Substitutions in a minibinder against TsaE

The starting design is a 78-residue minibinder that lays its second and third helices against TsaE, a tRNA threonylcarbamoyladenosine biosynthesis protein from Sulfurospirillum. All structures and outcomes here are model predictions, not measurements.

Target sequence: MKEKIFEAGLNELEDICKFLLEILKTEGIVLLEGDLAAGKTTLVKAFARYLHLDVSKVSSPTFSIMNEYEDKIRHYDIYQKGINGFLQSGLLETLGEKDRYYFIEWADEEFETMLKNMGFDYVKVVIETKEKKRIYKVNVDAYTQSR

Starting design: PRPGEPLSLDEFKRELRRIMGPNNPRAERLIRLLDRRLGGFPEAERRRRVAYARLMVLYVIFEARPYVAAGLERRARQ

The predicted pose of the binder on its target:
Amino acid sequence: MKEKIFEAGLNELEDICKFLLEILKTEGIVLLEGDLAAGKTTLVKAFARYLHLDVSKVSSPTFSIMNEYEDKIRHYDIYQKGINGFLQSGLLETLGEKDRYYFIEWADEEFETMLKNMGFDYVKVVIETKEKKRIYKVNVDAYTQSR
Amino acid sequence: PRPGEPLSLDEFKRELRRIMGPNNPRAERLIRLLDRRLGGFPEAERRRRVAYARLMVLYVIFEARPYVAAGLERRARQ
Repeated sequence: MKEKIFEAGLNELEDICKFLLEILKTEGIVLLEGDLAAGKTTLVKAFARYLHLDVSKVSSPTFSIMNEYEDKIRHYDIYQKGINGFLQSGLLETLGEKDRYYFIEWADEEFETMLKNMGFDYVKVVIETKEKKRIYKVNVDAYTQSR
Repeated sequence: PRPGEPLSLDEFKRELRRIMGPNNPRAERLIRLLDRRLGGFPEAERRRRVAYARLMVLYVIFEARPYVAAGLERRARQ
């Protein structure tokens, strides 16, 4: 199954977190796409909660570019400066450590292409609003277990 | 050797150390990343991925060098 779709309210994110963990296991990259306020940061908070982390510090890293939670989750927002800002800030080398989950908000096609070409596996989550609920499209096409 | 032949992973790691200097913490973090992500690929595929990574990394490194050079020139003129 290359894409799985979840329709969920804010209190219904546990199934998505479970699915992400089944794919990622102990580490991996999640790209988050969606309009402003679509729920990207809410999903990061839900994932941290699912891992039993302190979620009080989970917030959008729009101004800090990257936040880190308990040496387990690294949370990035590249909206303002894109891939060039990411590279020039020295953040590329931060993606290579074991036993960490990497959530990247506002990753575009150029960033995604960089990950593919450099051999990173990743999961892409596209969040859309539809009337009164959010639709989470979880794409695992770029995630393989064998090489 | 043929000009333009893709570097091996080991050749690129040596190039990074040469460009960025010995004992450079950023260079060593990049090298660990490259080893971890690329070391498991078959040689031909690994060289292609190294070629891409090299373009990204060298672009950033050389773009930053003009800022350092401009700062040195400004200090020397003061």

On binder helix 2, Leu33 rests in a largely nonpolar patch, while Arg26 and Arg36 form salt bridges with the target's Glu93 and Glu27, respectively. Helix 3 sets Tyr52, Ala53 and Met56 against the surface around target Met114 and Met118, and its Arg49 hydrogen-bonds to the target backbone nearby.

Trial 1. L30Y/L33R changes two helix 2 leucines: Leu30 touches target Glu93, and Leu33 lies against target Leu92, Leu95, Gly96 and Phe120. The pair is computed to be strongly unfavorable relative to the starting design and is dropped. No reliable binding pose emerges. A charge in the nonpolar patch is a plausible cause, though the bulkier tyrosine may contribute.

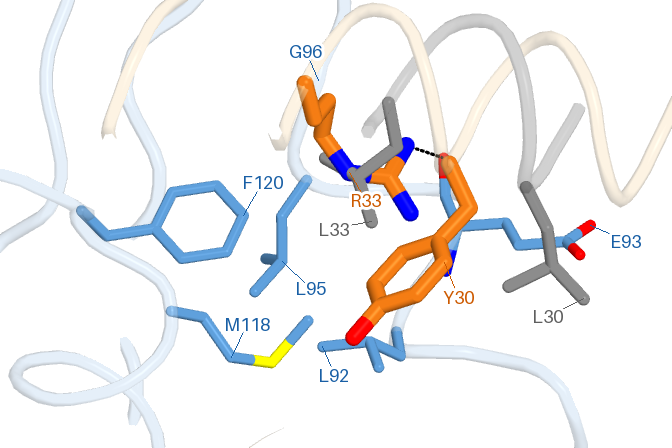
L30Y/L33R near target Leu92, Glu93, Leu95 and Phe120, with old side chains in gray, new ones in orange and target residues in blue. Throughout, dashed lines are the polar contacts of just the one model drawn; the text follows the consensus of the predictions, so the two can differ.

Trial 2. R29K exchanges a helix 2 arginine that leans on target Glu93 for lysine. The modelled interaction is essentially unchanged, and Arg29 stays. Lysine touches the same glutamate, suggesting that either long, positive side chain serves here.

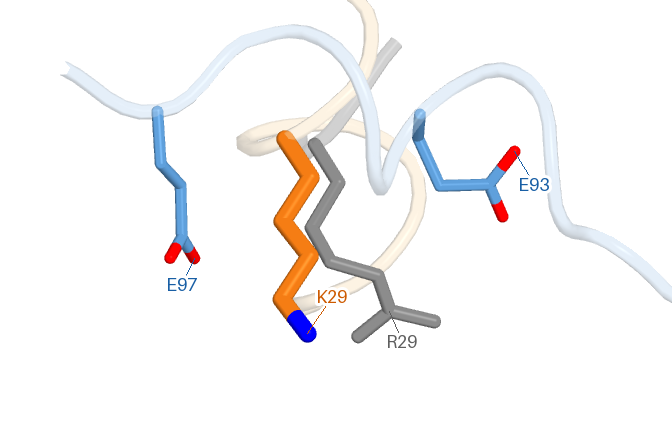
R29K beside target Glu93 and Glu97.

Trial 3. R26H/R29H replaces both arginines contacting target Glu93, including the salt-bridging Arg26. The modelled interaction gets weaker, so neither substitution is kept. The binder cannot be placed with confidence. Histidines are shorter and mostly uncharged, so two together may suit this acidic spot less well.

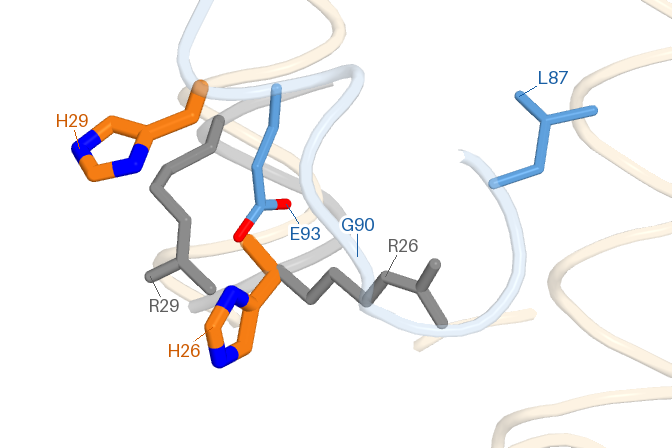
R26H/R29H with target Leu87, Gly90 and Glu93.

Trial 4. E63L puts leucine in place of a helix 3 glutamate that has no consistent target contact. It is computed to be about neutral and is not carried forward. Leu63 also finds no steady partner, which probably explains the indifference. Binder Arg37 gains a hydrogen bond to the backbone of target Leu95, without evident benefit.

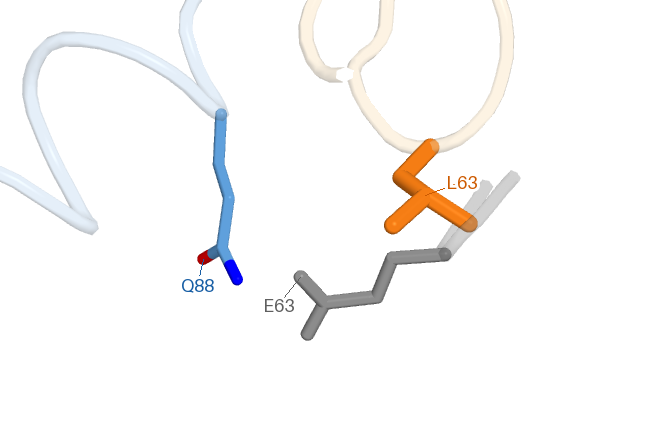
E63L with target Gln88.

Trial 5. R36Q/F41L alters helix 2 and the following loop. Arg36 pairs with target Glu27, hydrogen-bonds to the backbone of target Gly96 and touches target Lys98, while Phe41 lies against target Gly119 and Arg147. The combination is computed to be unfavorable and is discarded. Its pose is uncertain. Neutral glutamine cannot keep the salt bridge, but losing the aromatic ring could matter too.

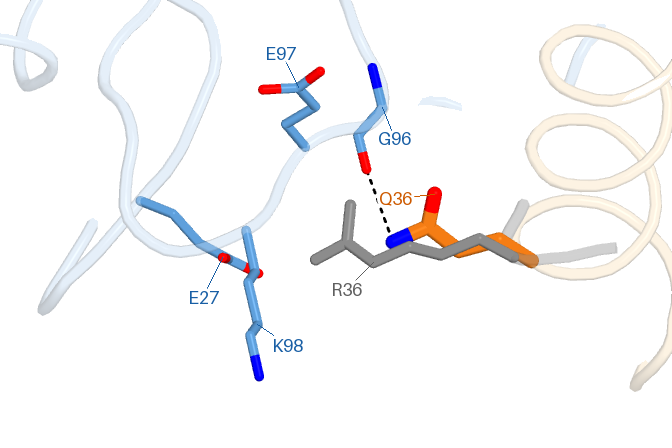
R36Q among target Glu27, Gly96, Glu97 and Lys98.

Trial 6. R37G removes a helix 2 side chain that rests on target Phe120. Arg37 also hydrogen-bonds through its backbone to target Arg147, whose positive charge sits close to its own. The modelled interaction gets much stronger, and this becomes the best design so far. Gly37 only grazes target Met118, Gly119 and Phe120, while binder Arg36 now settles against target Gly96. Relief of charge repulsion is a likely reason, perhaps helped by a closer fit of the helix.

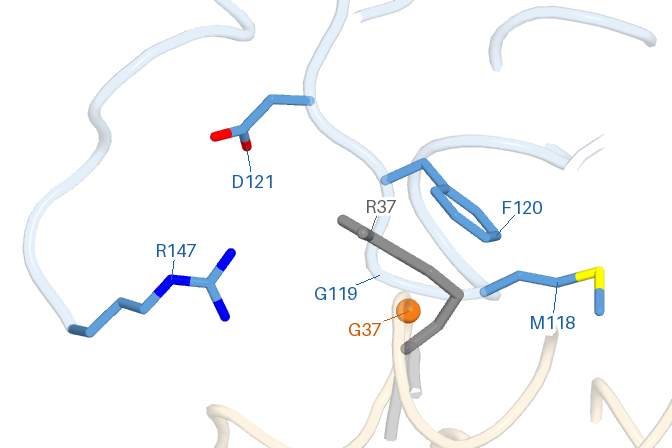
R37G with target Met118, Gly119, Phe120 and Arg147.

Trial 7. L30M/R49P, made on the Gly37 design, changes Leu30, next to target Glu93, and Arg49, which hydrogen-bonds to the backbone of target Lys116 and Asn117. A much weaker modelled interaction rules the pair out. There is no dependable pose to inspect. Proline cannot donate those hydrogen bonds and may distort helix 3, although the methionine's share is unknown.

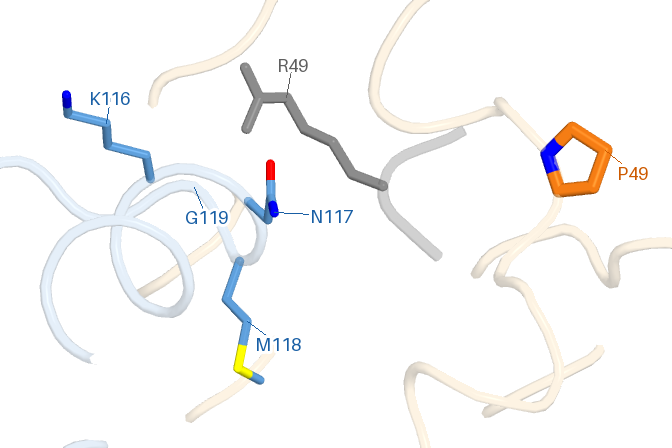
R49P, with the variant overlaid on the earlier design's pose, near target Lys116, Asn117 and Met118.

Trial 8. L33Q makes a polar residue of the leucine now nestled among target Leu92, Leu95, Gly96, Met118 and Phe120. This single substitution is computed to be strongly unfavorable, and Leu33 stays. The prediction no longer settles on a pose. Glutamine's amide would probably give up water without finding good partners in this greasy patch, a reading that also fits the arginine in trial 1.

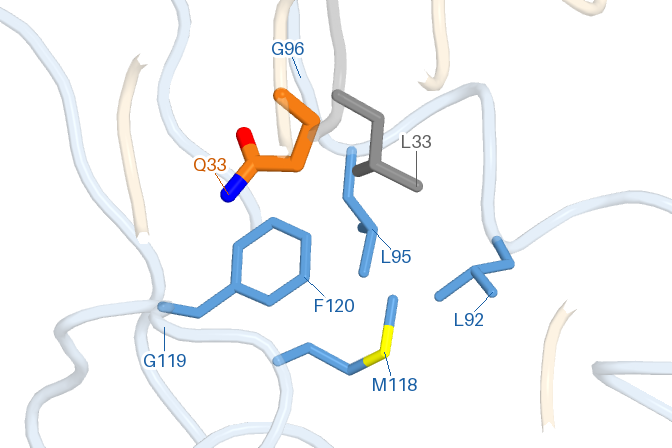
L33Q among target Leu92, Leu95, Met118 and Phe120.

Trial 9. R36H/A64H replaces Arg36, which pairs with target Glu27 and touches target Gly96 and Lys98, and the loop residue Ala64, which contacts target Gln88. The modelled interaction gets much weaker, and both are set aside. His36 hydrogen-bonds to target Glu27 and the Gly96 backbone and lies against target Gly96 and Phe120, while His64 hardly reaches Gln88. Binder Arg29 also loses a salt bridge to target Glu93 that it makes in the best design so far. A hydrogen bond may be a poor replacement for Arg36's charge pair, but the two substitutions cannot be separated.

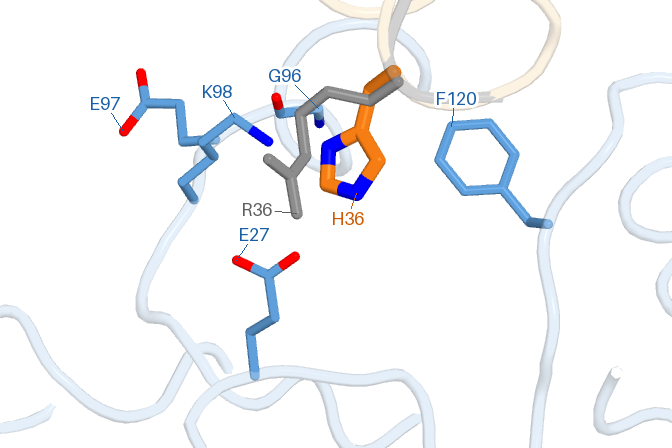
R36H with target Glu27, Gly96, Lys98 and Phe120.

Trial 10. G37R/Y52Q restores arginine where Gly37 skims target Met118, Gly119 and Phe120, and replaces the helix 3 tyrosine lying on target Met114, Asn117 and Met118. Computed to be strongly unfavorable, the pair is not kept. No trustworthy pose results. Trial 6 already shows a cost for Arg37, so any further cost of taking the ring off the methionines remains unclear.

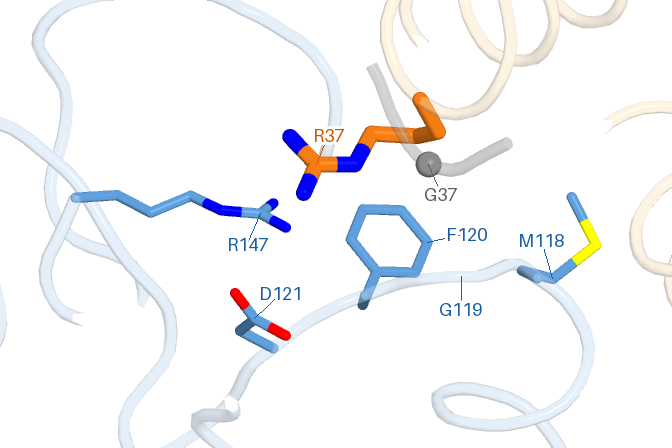
G37R with target Met118, Gly119, Phe120 and Arg147.

Trial 11. R26L swaps the arginine that touches and salt-bridges target Glu93 for leucine. The modelled interaction holds about level, and Arg26 is retained. Leu26 still touches Glu93, but binder Arg29 loses its salt bridge there, and binder Arg49 loses its hydrogen bond to target Asn117. Meanwhile, the backbone of binder Arg36 bonds to target Arg147, and binder Arg65 meets target Gln88 and Gly90. These gains may offset the losses, or the Glu93 salt bridges may simply be worth little.

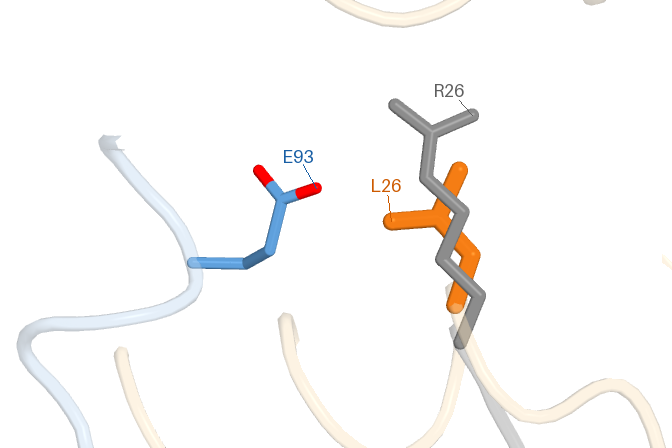
R26L beside target Glu93.

Trial 12. R32V/R49E changes Arg32 on helix 2, salt-bridged to target Glu97, and Arg49, bonded to the backbone of target Lys116 and Asn117. The modelled interaction gets far weaker, so both arginines stay. The binder's placement is unresolved. Glutamate cannot donate hydrogen bonds to backbone carbonyls and valine cannot form a salt bridge, so either could be responsible.

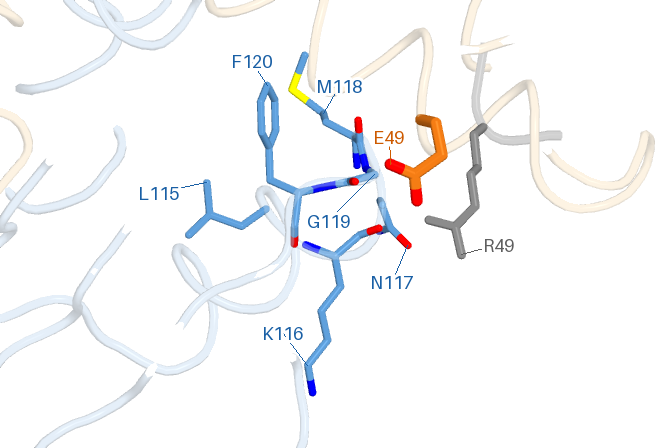
R49E, with the variant overlaid on the earlier design's pose, beside target Lys116, Asn117 and their neighbors.

Trial 13. L30F/R36E enlarges the leucine beside target Glu93 and reverses the charge of the arginine that meets target Glu27, Gly96 and Lys98. This combination is computed to be strongly unfavorable and is dropped. It yields no reliable pose. Repulsion between binder Glu36 and target Glu27 is a reasonable guess, with crowding by phenylalanine also possible.

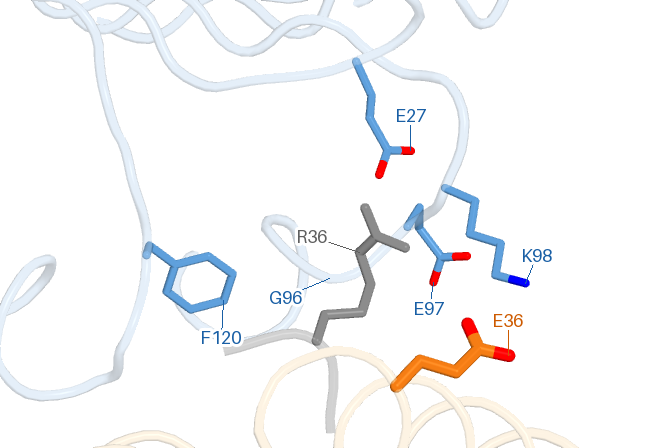
R36E, with the variant overlaid on the earlier design's pose, near target Glu27, Gly96, Glu97 and Lys98.

Trial 14. R26A/R36S shortens the arginines paired with target Glu93 and Glu27, respectively. The modelled interaction becomes much weaker, and neither substitution carries forward. New contacts cannot be assigned confidently. Because position 26 tolerates leucine, suspicion falls on the loss of Arg36, though alanine also offers less contact surface than leucine.

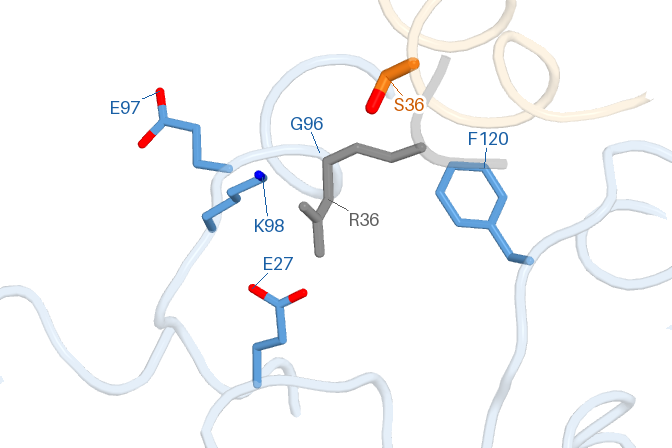
R36S near target Glu27, Gly96, Glu97 and Lys98.

Trial 15. L72K places a charge on a binder loop position with no lasting target contact. The computed effect is negligible, and Leu72 remains. Lysine does not engage the target either, presumably because the position lies outside the interface.

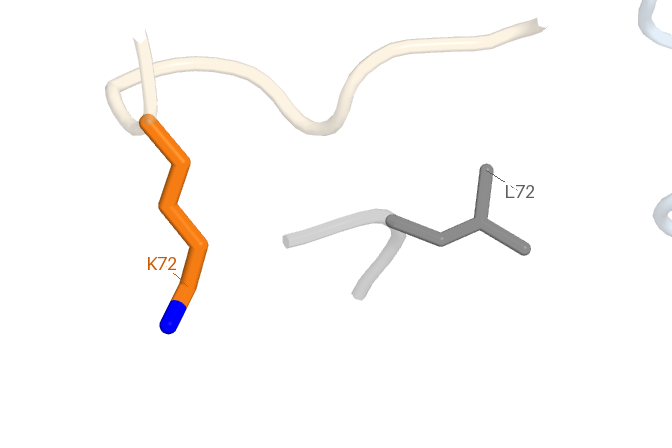
L72K, with the old binder overlaid on the new pose and no target residue close enough to draw.

Trial 16. V60S/A76N replaces Val60 on helix 3, which touches target Leu87 and Leu92, and Ala76, a loop residue without a steady target partner. The pair is computed to be favorable and joins Gly37 in the best design so far. Ser60 hydrogen-bonds to the backbone of target Leu87, while Asn76 stays unengaged. Binder Ala53 regains contact with target Met118, and binder Arg29 loses its salt bridge to target Glu93. The serine's hydrogen bond is a plausible explanation, but neither substitution is tested alone.

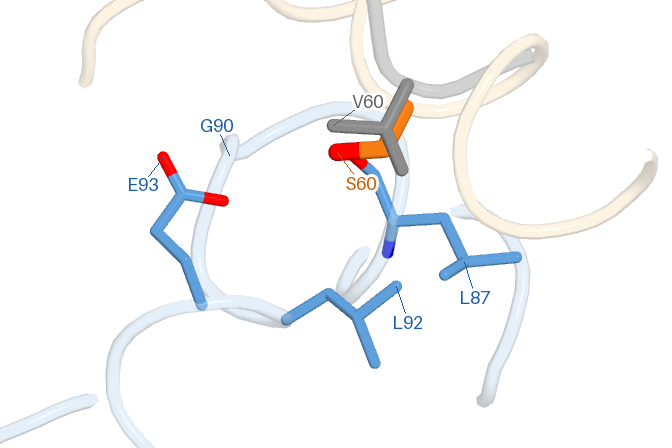
V60S with target Leu87, Gly90, Leu92 and Glu93.

Trial 17. F41E turns the loop phenylalanine resting on target Gly119 into glutamate. The modelled interaction gets weaker, so Phe41 is kept. Glu41 makes only glancing contact with Gly119. A flat ring probably covers the exposed glycine backbone better than a carboxylate that prefers water.

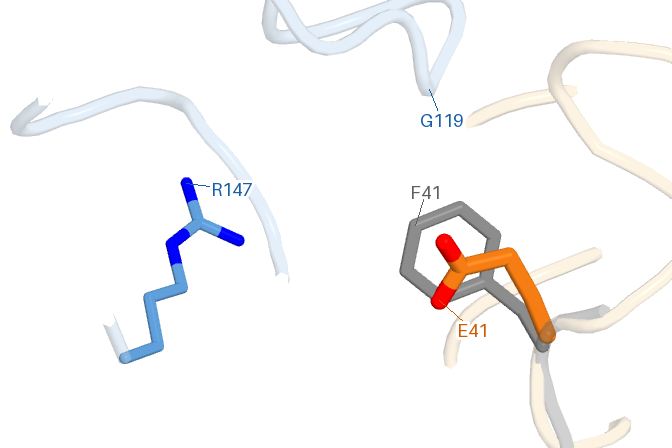
F41E near target Gly119 and Arg147.

The best design overall carries R37G/V60S/A76N. Its modelled interaction is much stronger than the starting design's, and its interface is predicted with confidence.

Final design: PRPGEPLSLDEFKRELRRIMGPNNPRAERLIRLLDRGLGGFPEAERRRRVAYARLMVLYSIFEARPYVAAGLERRNRQ

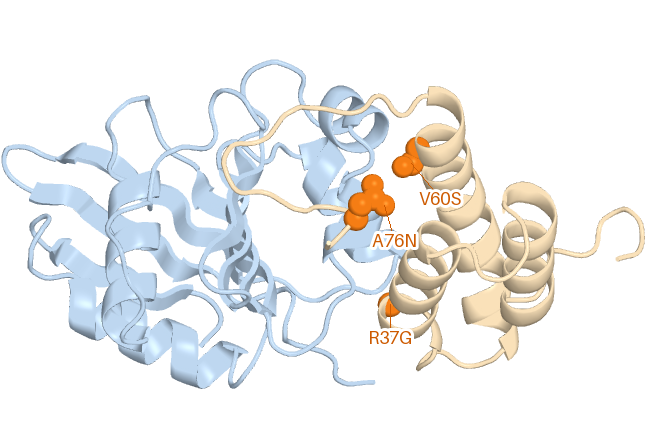
The whole final complex, with the target in pale blue, the binder in pale orange and the side chains that differ from the start as orange spheres.

Against this target, the predictions favor a nonpolar center with polar contacts around it. Binder position 33 wants a hydrophobic side chain such as leucine for target Leu92, Leu95 and Phe120, and position 41 prefers phenylalanine to glutamate over target Gly119. Binder Leu38, Tyr52, Ala53 and Met56 cover the target's Met114 and Met118 patch, although their individual worth is untested.

Around that center, the predictions favor keeping binder Arg36 for target Glu27, Arg49 for the backbone of target Lys116 and Asn117, and possibly Arg32 for target Glu97. A small hydrogen-bonding residue at binder position 60 appears to suit the backbone of target Leu87. All of these polar preferences rest on paired substitutions. Binder positions 26 and 29 each tolerate the single substitution tried, as do the noncontacting positions 63 and 72.

The clearest predicted gain comes from glycine in place of arginine at binder position 37, near target Arg147. The predictions argue against a bulky positive residue there, against polar or charged residues at position 33, and against combinations that remove Arg36 or Arg49.